# Fitting a minibinder to a YbaB/EbfC protein

How does a small protein grip a surface where arginines stand among leucines and alanines? The charged groups need water or polar partners, while the hydrocarbon beside them favors close packing. That is the problem posed by this site on a YbaB/EbfC family DNA-binding protein from Phytomonospora endophytica. All structures and binding changes here are computed, and none has been checked by experiment.

Target sequence: MGQVAGRLARLRITVTSPDGSVRVTLTSRDISLRLRPGYAESHTDRSLGAQIATALSSALTGYSRAAELIRADLADGRPVPQVTDLRADHPRRRLFDAAQDVVVQVYSAEDFVSLEWRGDTDFTVELRPGTVRRLSEEELTGEVNSAVRAAATERRRRINEVHRTALREAVDG

Starting binder, 82 residues: GEPDLSGVTALLLVVDGDSSSLEVEYADGTTQTLPLDSDDEDEFAEQKEKAEELAEKIIEAQTNPEVKSLLEYRTEEIFKGF

Computed backbone of the complex, before any changes:
């Protein structure tokens, strides 16, 4: 069993949005979100959606960077090759590029939240007009988390298909 | 019969609700599924070790370097989150 795997399994990233309204916790197995009490007094649907998207993007970027640092530490300072250094027609590069083209669009369980996830870390979050005013904190948090988890599930499915296709083509070629 | 490790057509992380697993698809149409979802820390470590070991054996069985490289990359991606 590798030391990288053990450290990555324990990795937990918590990020707060720029104005403090949104906290995202990301582990290897889950993404969850909490809203700061009183958020409704300082936000429209649009402004809160923007805070949520920023917090999600920051959490995934931070998780990726932390994972990279763990791998670099265990490589004892050796440069870790980047897939983006490979030629565009290299099989790993083509696979990476295909994965970056994945776009996932989902809605929360009750359709109050629309979430788009593009590539690794790009999110757009839209709240249906009236959401901040109409939903309790618990209801809104549940809606956002349902959308985030649905997006993660669908993105994983899409990535699996990208990889299945690439592997099949390599075997056949 | 045991599956032919050199004949792998997919290596996937499959998540369904609270369940997650490593799934291997073979050229003969069979699949192999190893769990990666225990809430018990010691059991999860064993599950992960078994899944990593299978992935390594599959990689070692490949003679096609493009396939080998893709499986190595996929293994890295699957396990970077665990």
């Amino acid at each position: 069993m590798g030391q990288v795997a053990g450290r990555l399994a324990r990795l937990r990233i918590t990020v707060t949005s720029p104005d403090g309204s949104v906290r995202v916790t990301l582990t290897s197995r889950d993404i969850s979100l909490r809203l700061r009490p009183g958020y409704a007094e300082s936000h429209t649907d649009r402004s809160l959606g923007a805070q949520i998207a920023t917090a999600l993007s920051s959490a995934l970027t931070g998780y990726s960077r932390a994972a990279e640092l763990i791998r670099a530490d265990l490589a004892d300072g050796r440069p870790v090759p980047q897939v983006t250094d490979l030629r565009a027609d290299h099989p790993r590069r083509r696979l990476f590029d295909a994965a970056q083209d994945v776009v996932v669009q989902v809605y929360s369980a009750e359709d109050f939240v629309s979430l788009e996830w593009r590539g690794d870390t790009d999110f757009t979050v839209e709240l249906r007009p009236g959401t901040v005013r109409r939903l309790s904190e618990e209801e809104l948090t549940g809606e956002v988390n349902s959308a985030v988890r649905a997006a993660a599930t669908e993105r994983r499915r899409r990535i699996n298909e990208v990889h299945r296709t690439a592997l099949r083509e390599a075997v056949d070629g | 019969g045991e599956p032919d490790l050199s004949g792998v057509t997919a290596l996937l992380l499959v998540v369904d609700g609270d369940s997650s697993s490593l799934e291997v698809e073979y050229a003969d149409g069979t699949t192999q599924t190893l769990p990666l979802d225990s809430d018990d820390e010691d059991e999860f470590a064993e599950q992960k070790e078994k899944a990593e070991e299978l992935a390594e054996k599959i990689i070692e069985a490949q003679t096609n370097p493009e396939v080998k490289s893709l499986l190595e990359y996929r293994t890295e991606e699957i396990f970077k989150g665990f």

Each trial mutates the binder and is compared with the working design, the best so far.

## Ala10 to Tyr, Asn64 to Val, Val67 to Glu

How do these mutations affect the bound state? It is predicted to be greatly destabilised. Ala10, in the first strand, lies against the target's Arg164, and loop residue Asn64 grazes its Ala170. Val67, in the second helix, packs on the target's Leu167, Ala170 and Val171. A carboxylate plausibly suits that nonpolar patch badly, but the variant has no reliable pose, and no mutation can be singled out.

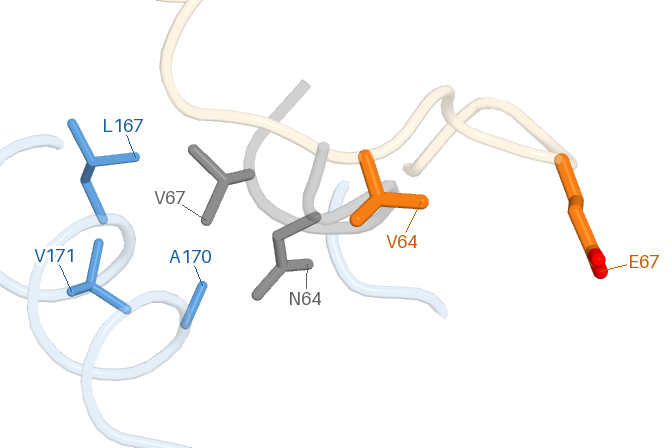
Val67 to Glu and Asn64 to Val, overlaid on the earlier pose near Leu167, Ala170 and Val171, with old side chains gray, new ones orange and target residues blue. Dashes in these pictures mark polar contacts in a single prediction; the text goes by what most predictions agree on, which may be fewer bonds.

## Tyr73 to Gln, Arg74 to Asn, Phe82 to Val

Do these substitutions improve binding? No, predicted binding is much worse. In the second helix, Tyr73 covers the target's Arg92 and Leu95, while Arg74 hydrogen-bonds to its Asn160 and rests on His163. Terminal Phe82 makes only glancing contacts. All three side chains shrink, perhaps sacrificing packing, though no trustworthy complex emerges to show it.

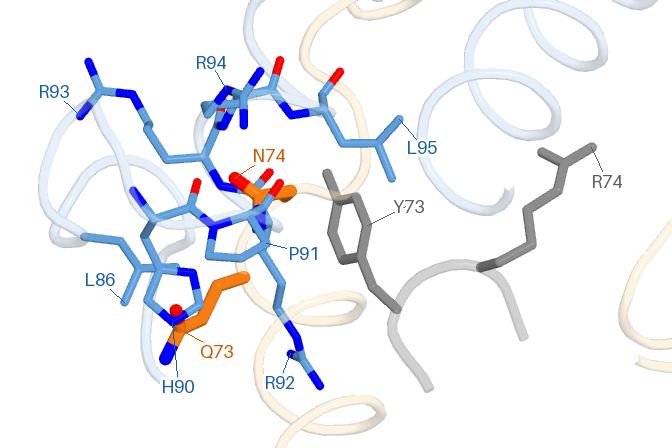
Arg74 to Asn and Tyr73 to Gln, overlaid on the earlier pose near target Pro91, Arg92 and Leu95.

## Val67 to Ile

Is this a good idea for binding? It is: predicted affinity rises sharply. Isoleucine keeps the target's Leu167 and Val171 but leaves Ala170. Two hydrogen bonds disappear elsewhere, while the binder's first helix gains contacts: Asp42 pairs with target Arg10, and Phe44 and Lys48 reach target Ala9. The benefit may come from this resettling as much as from the extra carbon. Ile67 enters the working design.

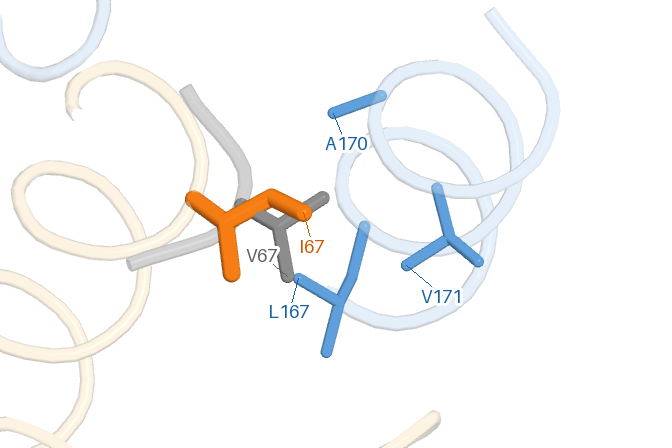
Val67 to Ile beside target Leu167, Ala170 and Val171.

## Leu11 to Ile, Phe44 to Ala, Gln47 to Gly

What happens to the bound state here? The prediction is that it is destabilised. Position 11 loses its backbone hydrogen bond to the target's His163, and alanine gives up Phe44's packing on target Ala9 and Arg29. The binder's Asp42 salt bridge also goes. Position 47 has no lasting contact either way, although glycine may loosen the first helix. Any of the three could contribute.

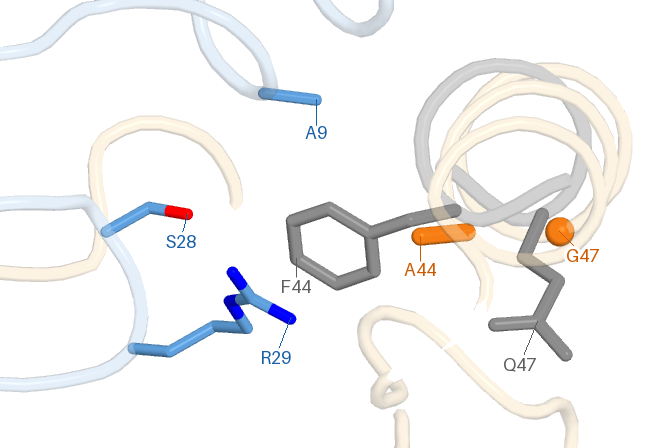
Phe44 to Ala and Gln47 to Gly, with target Ala9, Ser28 and Arg29.

## Glu25 to Asp

Does the shorter acid improve binding? No, it is predicted to be roughly neutral. From the second strand, either residue forms a salt bridge with the target's Arg164, suggesting that this pairing tolerates a change in reach. Glu25 stays.

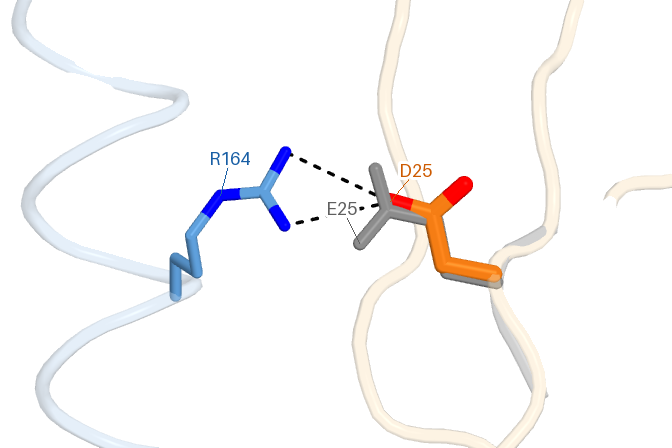
Glu25 to Asp opposite target Arg164.

## Phe44 to Met, Asn64 to Ser, Leu71 to Tyr

Good idea or bad? Bad, with a steep drop in predicted binding. Methionine replaces the flat ring lying on the target's Ala9 and Arg29. Asn64 only skims target Ala170, and Leu71, in the second helix, brushes His163 and Leu167, where tyrosine may be too bulky. With no dependable pose, the cause remains open.

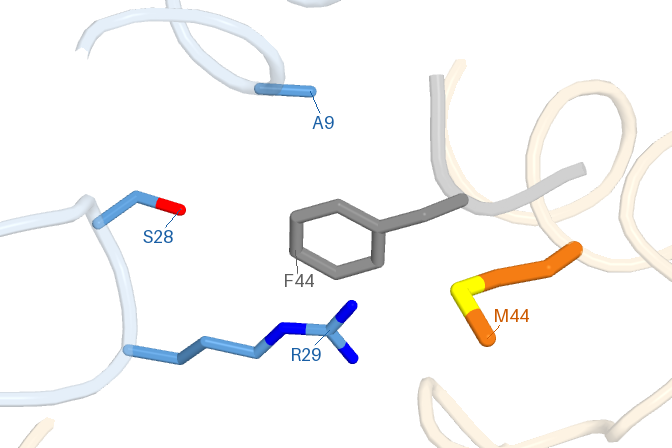
Phe44 to Met, overlaid on the earlier pose near target Ala9, Ser28 and Arg29.

## Glu52 to Arg, Glu72 to Ser, Phe79 to Tyr

How does the bound state respond? It is strongly destabilised in the model. Glu52, in the first helix, packs on the target's Gly2 and Ala5 and hydrogen-bonds to the Ala5 backbone, whereas arginine scarcely reaches Ala5. An acid suits the exposed amides at a helix's start, so charge reversal is a reasonable suspect. However, Tyr79 also loses Phe79's packing on target Ala5, and Ser72 drops a faint contact with target Arg92.

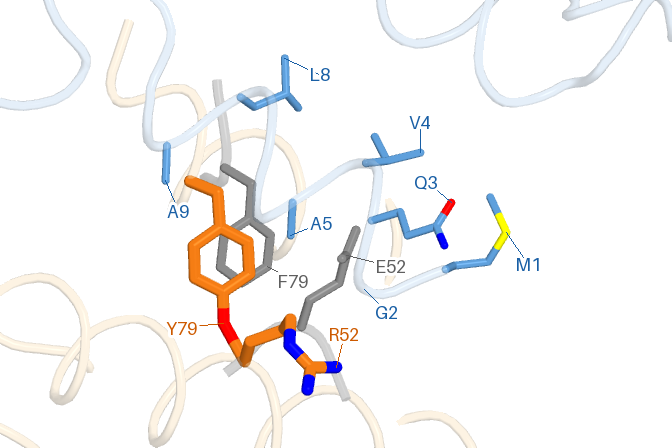
Glu52 to Arg and Phe79 to Tyr near target Gly2, Ala5 and Leu8.

## Ser69 to Arg

Does arginine here strengthen binding? No, the computed result is far worse. Ser69, in the second helix, sits against the target's Pro91; arginine merely grazes His90. The binder shifts, losing hydrogen bonds to target His163 and Arg29 and the salt bridge to Arg10. A long cation probably fits poorly so near the target's Arg92.

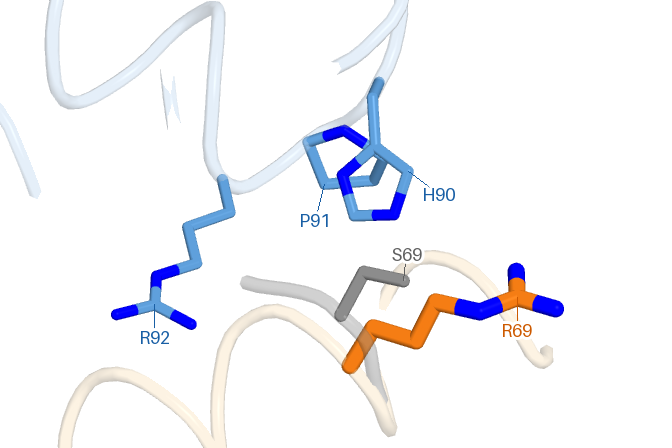
Ser69 to Arg beside target His90, Pro91 and Arg92.

## Lys48 to Ala

Is trimming this lysine a good idea? Yes, predicted affinity rises. Lys48, in the first helix, packs on the target's Ala5 and Ala9 and hydrogen-bonds to its Ser28. Alanine keeps only Ala5, while binder Lys80 gains contact with target Ser64. Perhaps confining a flexible, charged side chain costs more than its contacts repay. Ala48 joins the working design.

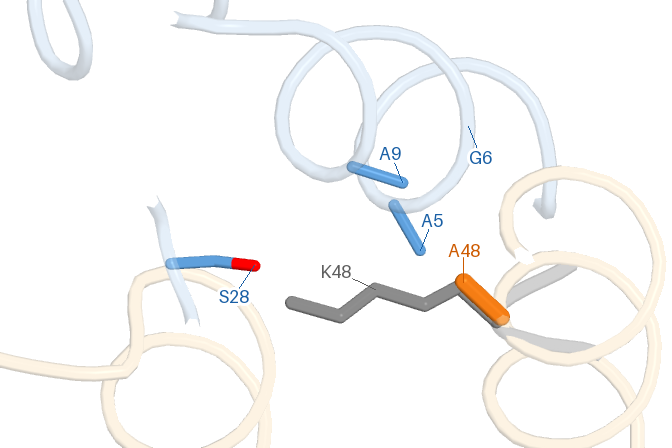
Lys48 to Ala, with target Ala5, Gly6, Ala9 and Ser28.

## Arg74 to Gln

What does this do to the bound state? It is predicted to become less stable. Glutamine still rests on the target's His163 but loses the hydrogen bond to Asn160. Binder residues 11 to 13 also lose contacts with target His163, Asn160 and Arg156. New salt bridges elsewhere apparently fail to compensate for loosening that strand.

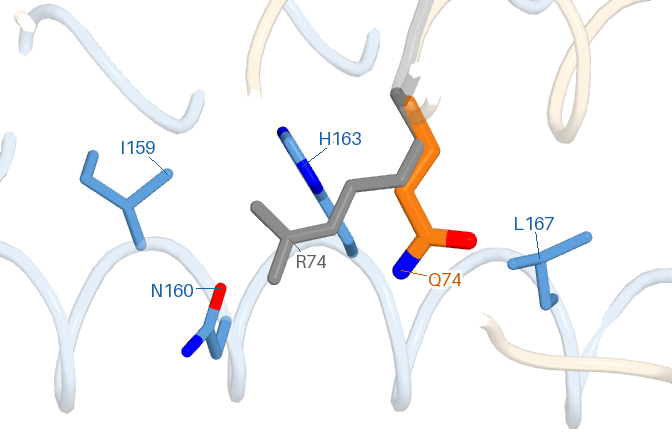
Arg74 to Gln near target Asn160, His163 and Leu167.

## Ile67 to Val, Ser69 to Ala, Arg74 to Gln

Does this combination improve binding? Yes, according to the prediction. Val67 packs on the target's Ala170 and Val171, releasing Leu167, and Ala69 keeps the contact with Pro91. Gln74 now touches target Leu95 as well as His163, and hydrogen-bonds to the His163 backbone. The binder's Gly81 gains a backbone hydrogen bond to target Arg156, although Leu11 loses its own to His163.

Glutamine alone was unfavorable, so its value seems to depend on its neighbors, which may reseat the helix. All three mutations are carried forward, with the credit belonging to the set.

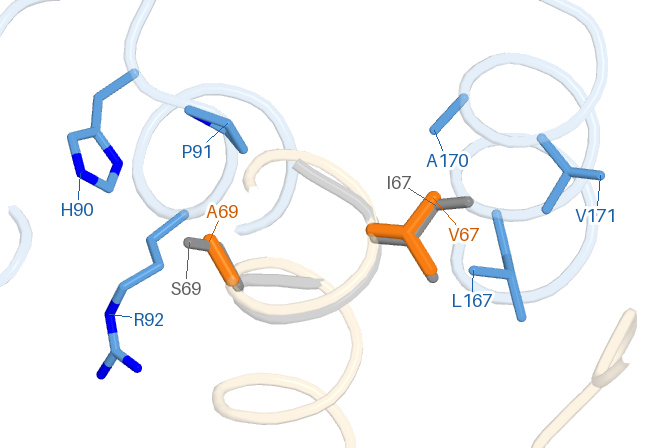
Ile67 to Val and Ser69 to Ala, with target Pro91, Leu167, Ala170 and Val171.

## Val15 to Ile

Is one more carbon a good idea here? No, predicted binding falls sharply. Val15, in the first strand, packs on the target's Arg156, but isoleucine meets Arg29 instead. Binder Leu12 and Leu13 lose their hold on target Asn160 and Arg156, including a backbone hydrogen bond. The extra bulk appears to displace the strand.

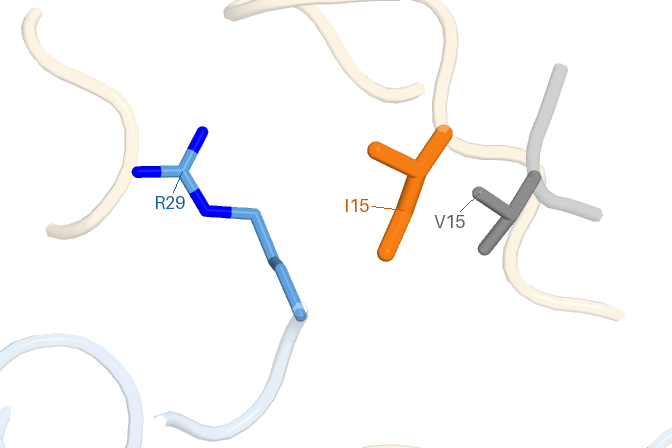
Val15 to Ile near target Arg29, with the old binder overlaid on the new pose.

## Asp42 to Tyr, Glu52 to Tyr, Leu70 to His

How does the bound state fare? It is predicted to be severely destabilised. The tyrosines remove the acids that engage the target's Arg10 and Ala5 backbone. Histidine puts a polar ring where Leu70, in the second helix, nestles among target Pro91, Leu95 and Ala166. Each is a plausible liability, but no convincing pose is found, and their effects cannot be separated.

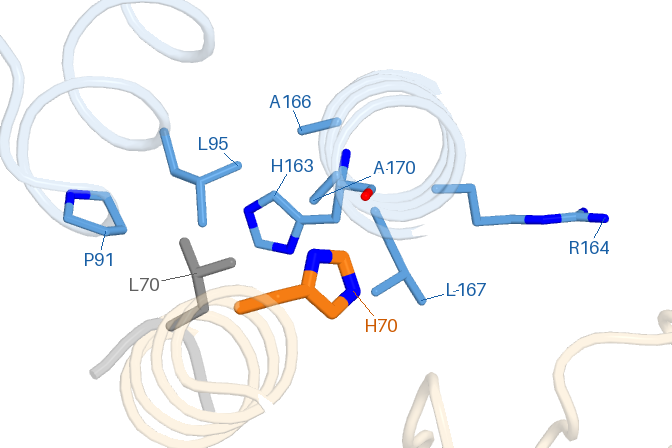
Leu70 to His among target Pro91, Leu95 and Ala166.

## Lys80 to Phe

Does an aromatic ring improve binding? No, the prediction is much worse. Lys80, ending the second helix, packs on the target's Tyr63 and Ala67 and makes a backbone hydrogen bond to Tyr63. Phenylalanine packs on Leu60 and Tyr63 but loses that bond, and the binder's first strand gives up contacts with target Arg156 and Asn160. Accommodating the ring may pull the binder out of alignment.

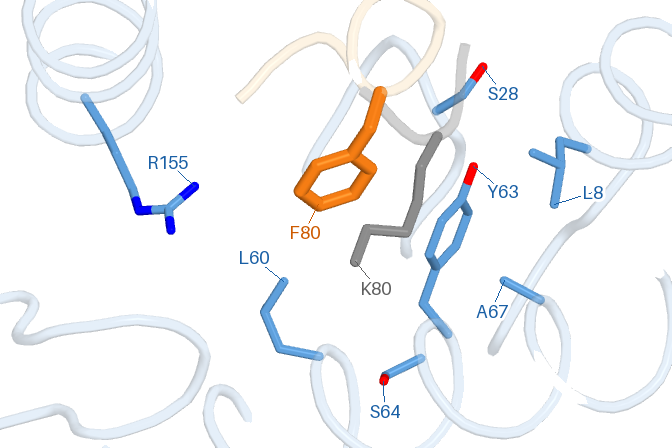
Lys80 to Phe near target Leu60, Tyr63 and Ala67.

## Phe79 to Leu

Good idea or bad? Neither, really: predicted binding holds steady. Both side chains pack on the target's Ala5, so the ring seems dispensable, although binder Ala45 loses contact with target Arg10. Phe79 stays.

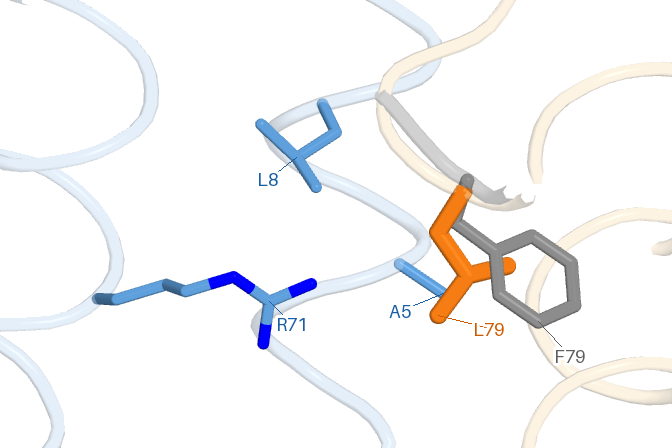
Phe79 to Leu, with target Ala5, Leu8 and Arg71.

## What this target wants

The best design carries Lys48 to Ala, Ser69 to Ala and Arg74 to Gln, with valine restored at position 67. It is predicted to bind far better than the start, through a confidently modelled interface.

Final binder: GEPDLSGVTALLLVVDGDSSSLEVEYADGTTQTLPLDSDDEDEFAEQAEKAEELAEKIIEAQTNPEVKALLEYQTEEIFKGF

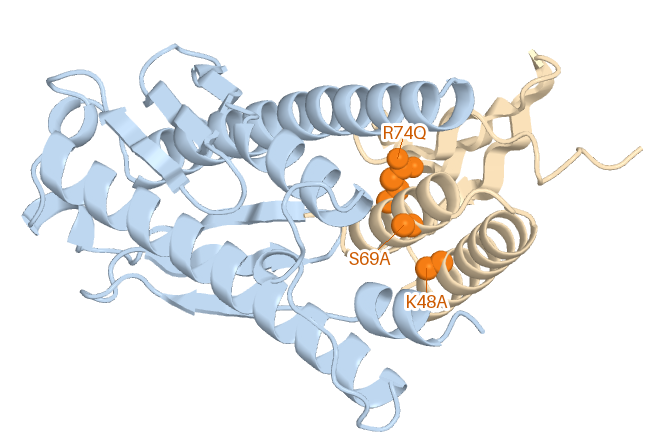
The final complex, with the target pale blue, the binder pale orange and side chains that differ from the start as orange spheres.

The predictions favor nonpolar packing along the binder's second helix: valine or isoleucine at 67 against target Val171, and Leu70 and Tyr73 around target Leu95. They favor small residues at 48 and 69, and Gln74 only alongside the accompanying mutations at 67 and 69. Binder Leu13 and Val15 hold the first strand against target Arg156, while Phe44 and Phe82 flank target Arg29.

Among the polar contacts, the models retain binder Asp42 against target Arg10 and Glu52 at the target's Ala5 backbone, though neither is tested alone. Position 25 accepts either acid, and 79 accepts phenylalanine or leucine.

The predictions argue most directly against isoleucine at 15, arginine at 69 and phenylalanine at 80. Each adds bulk and disturbs contacts beyond its own, so this target appears to want side chains that fit locally while leaving the binder's first strand in place.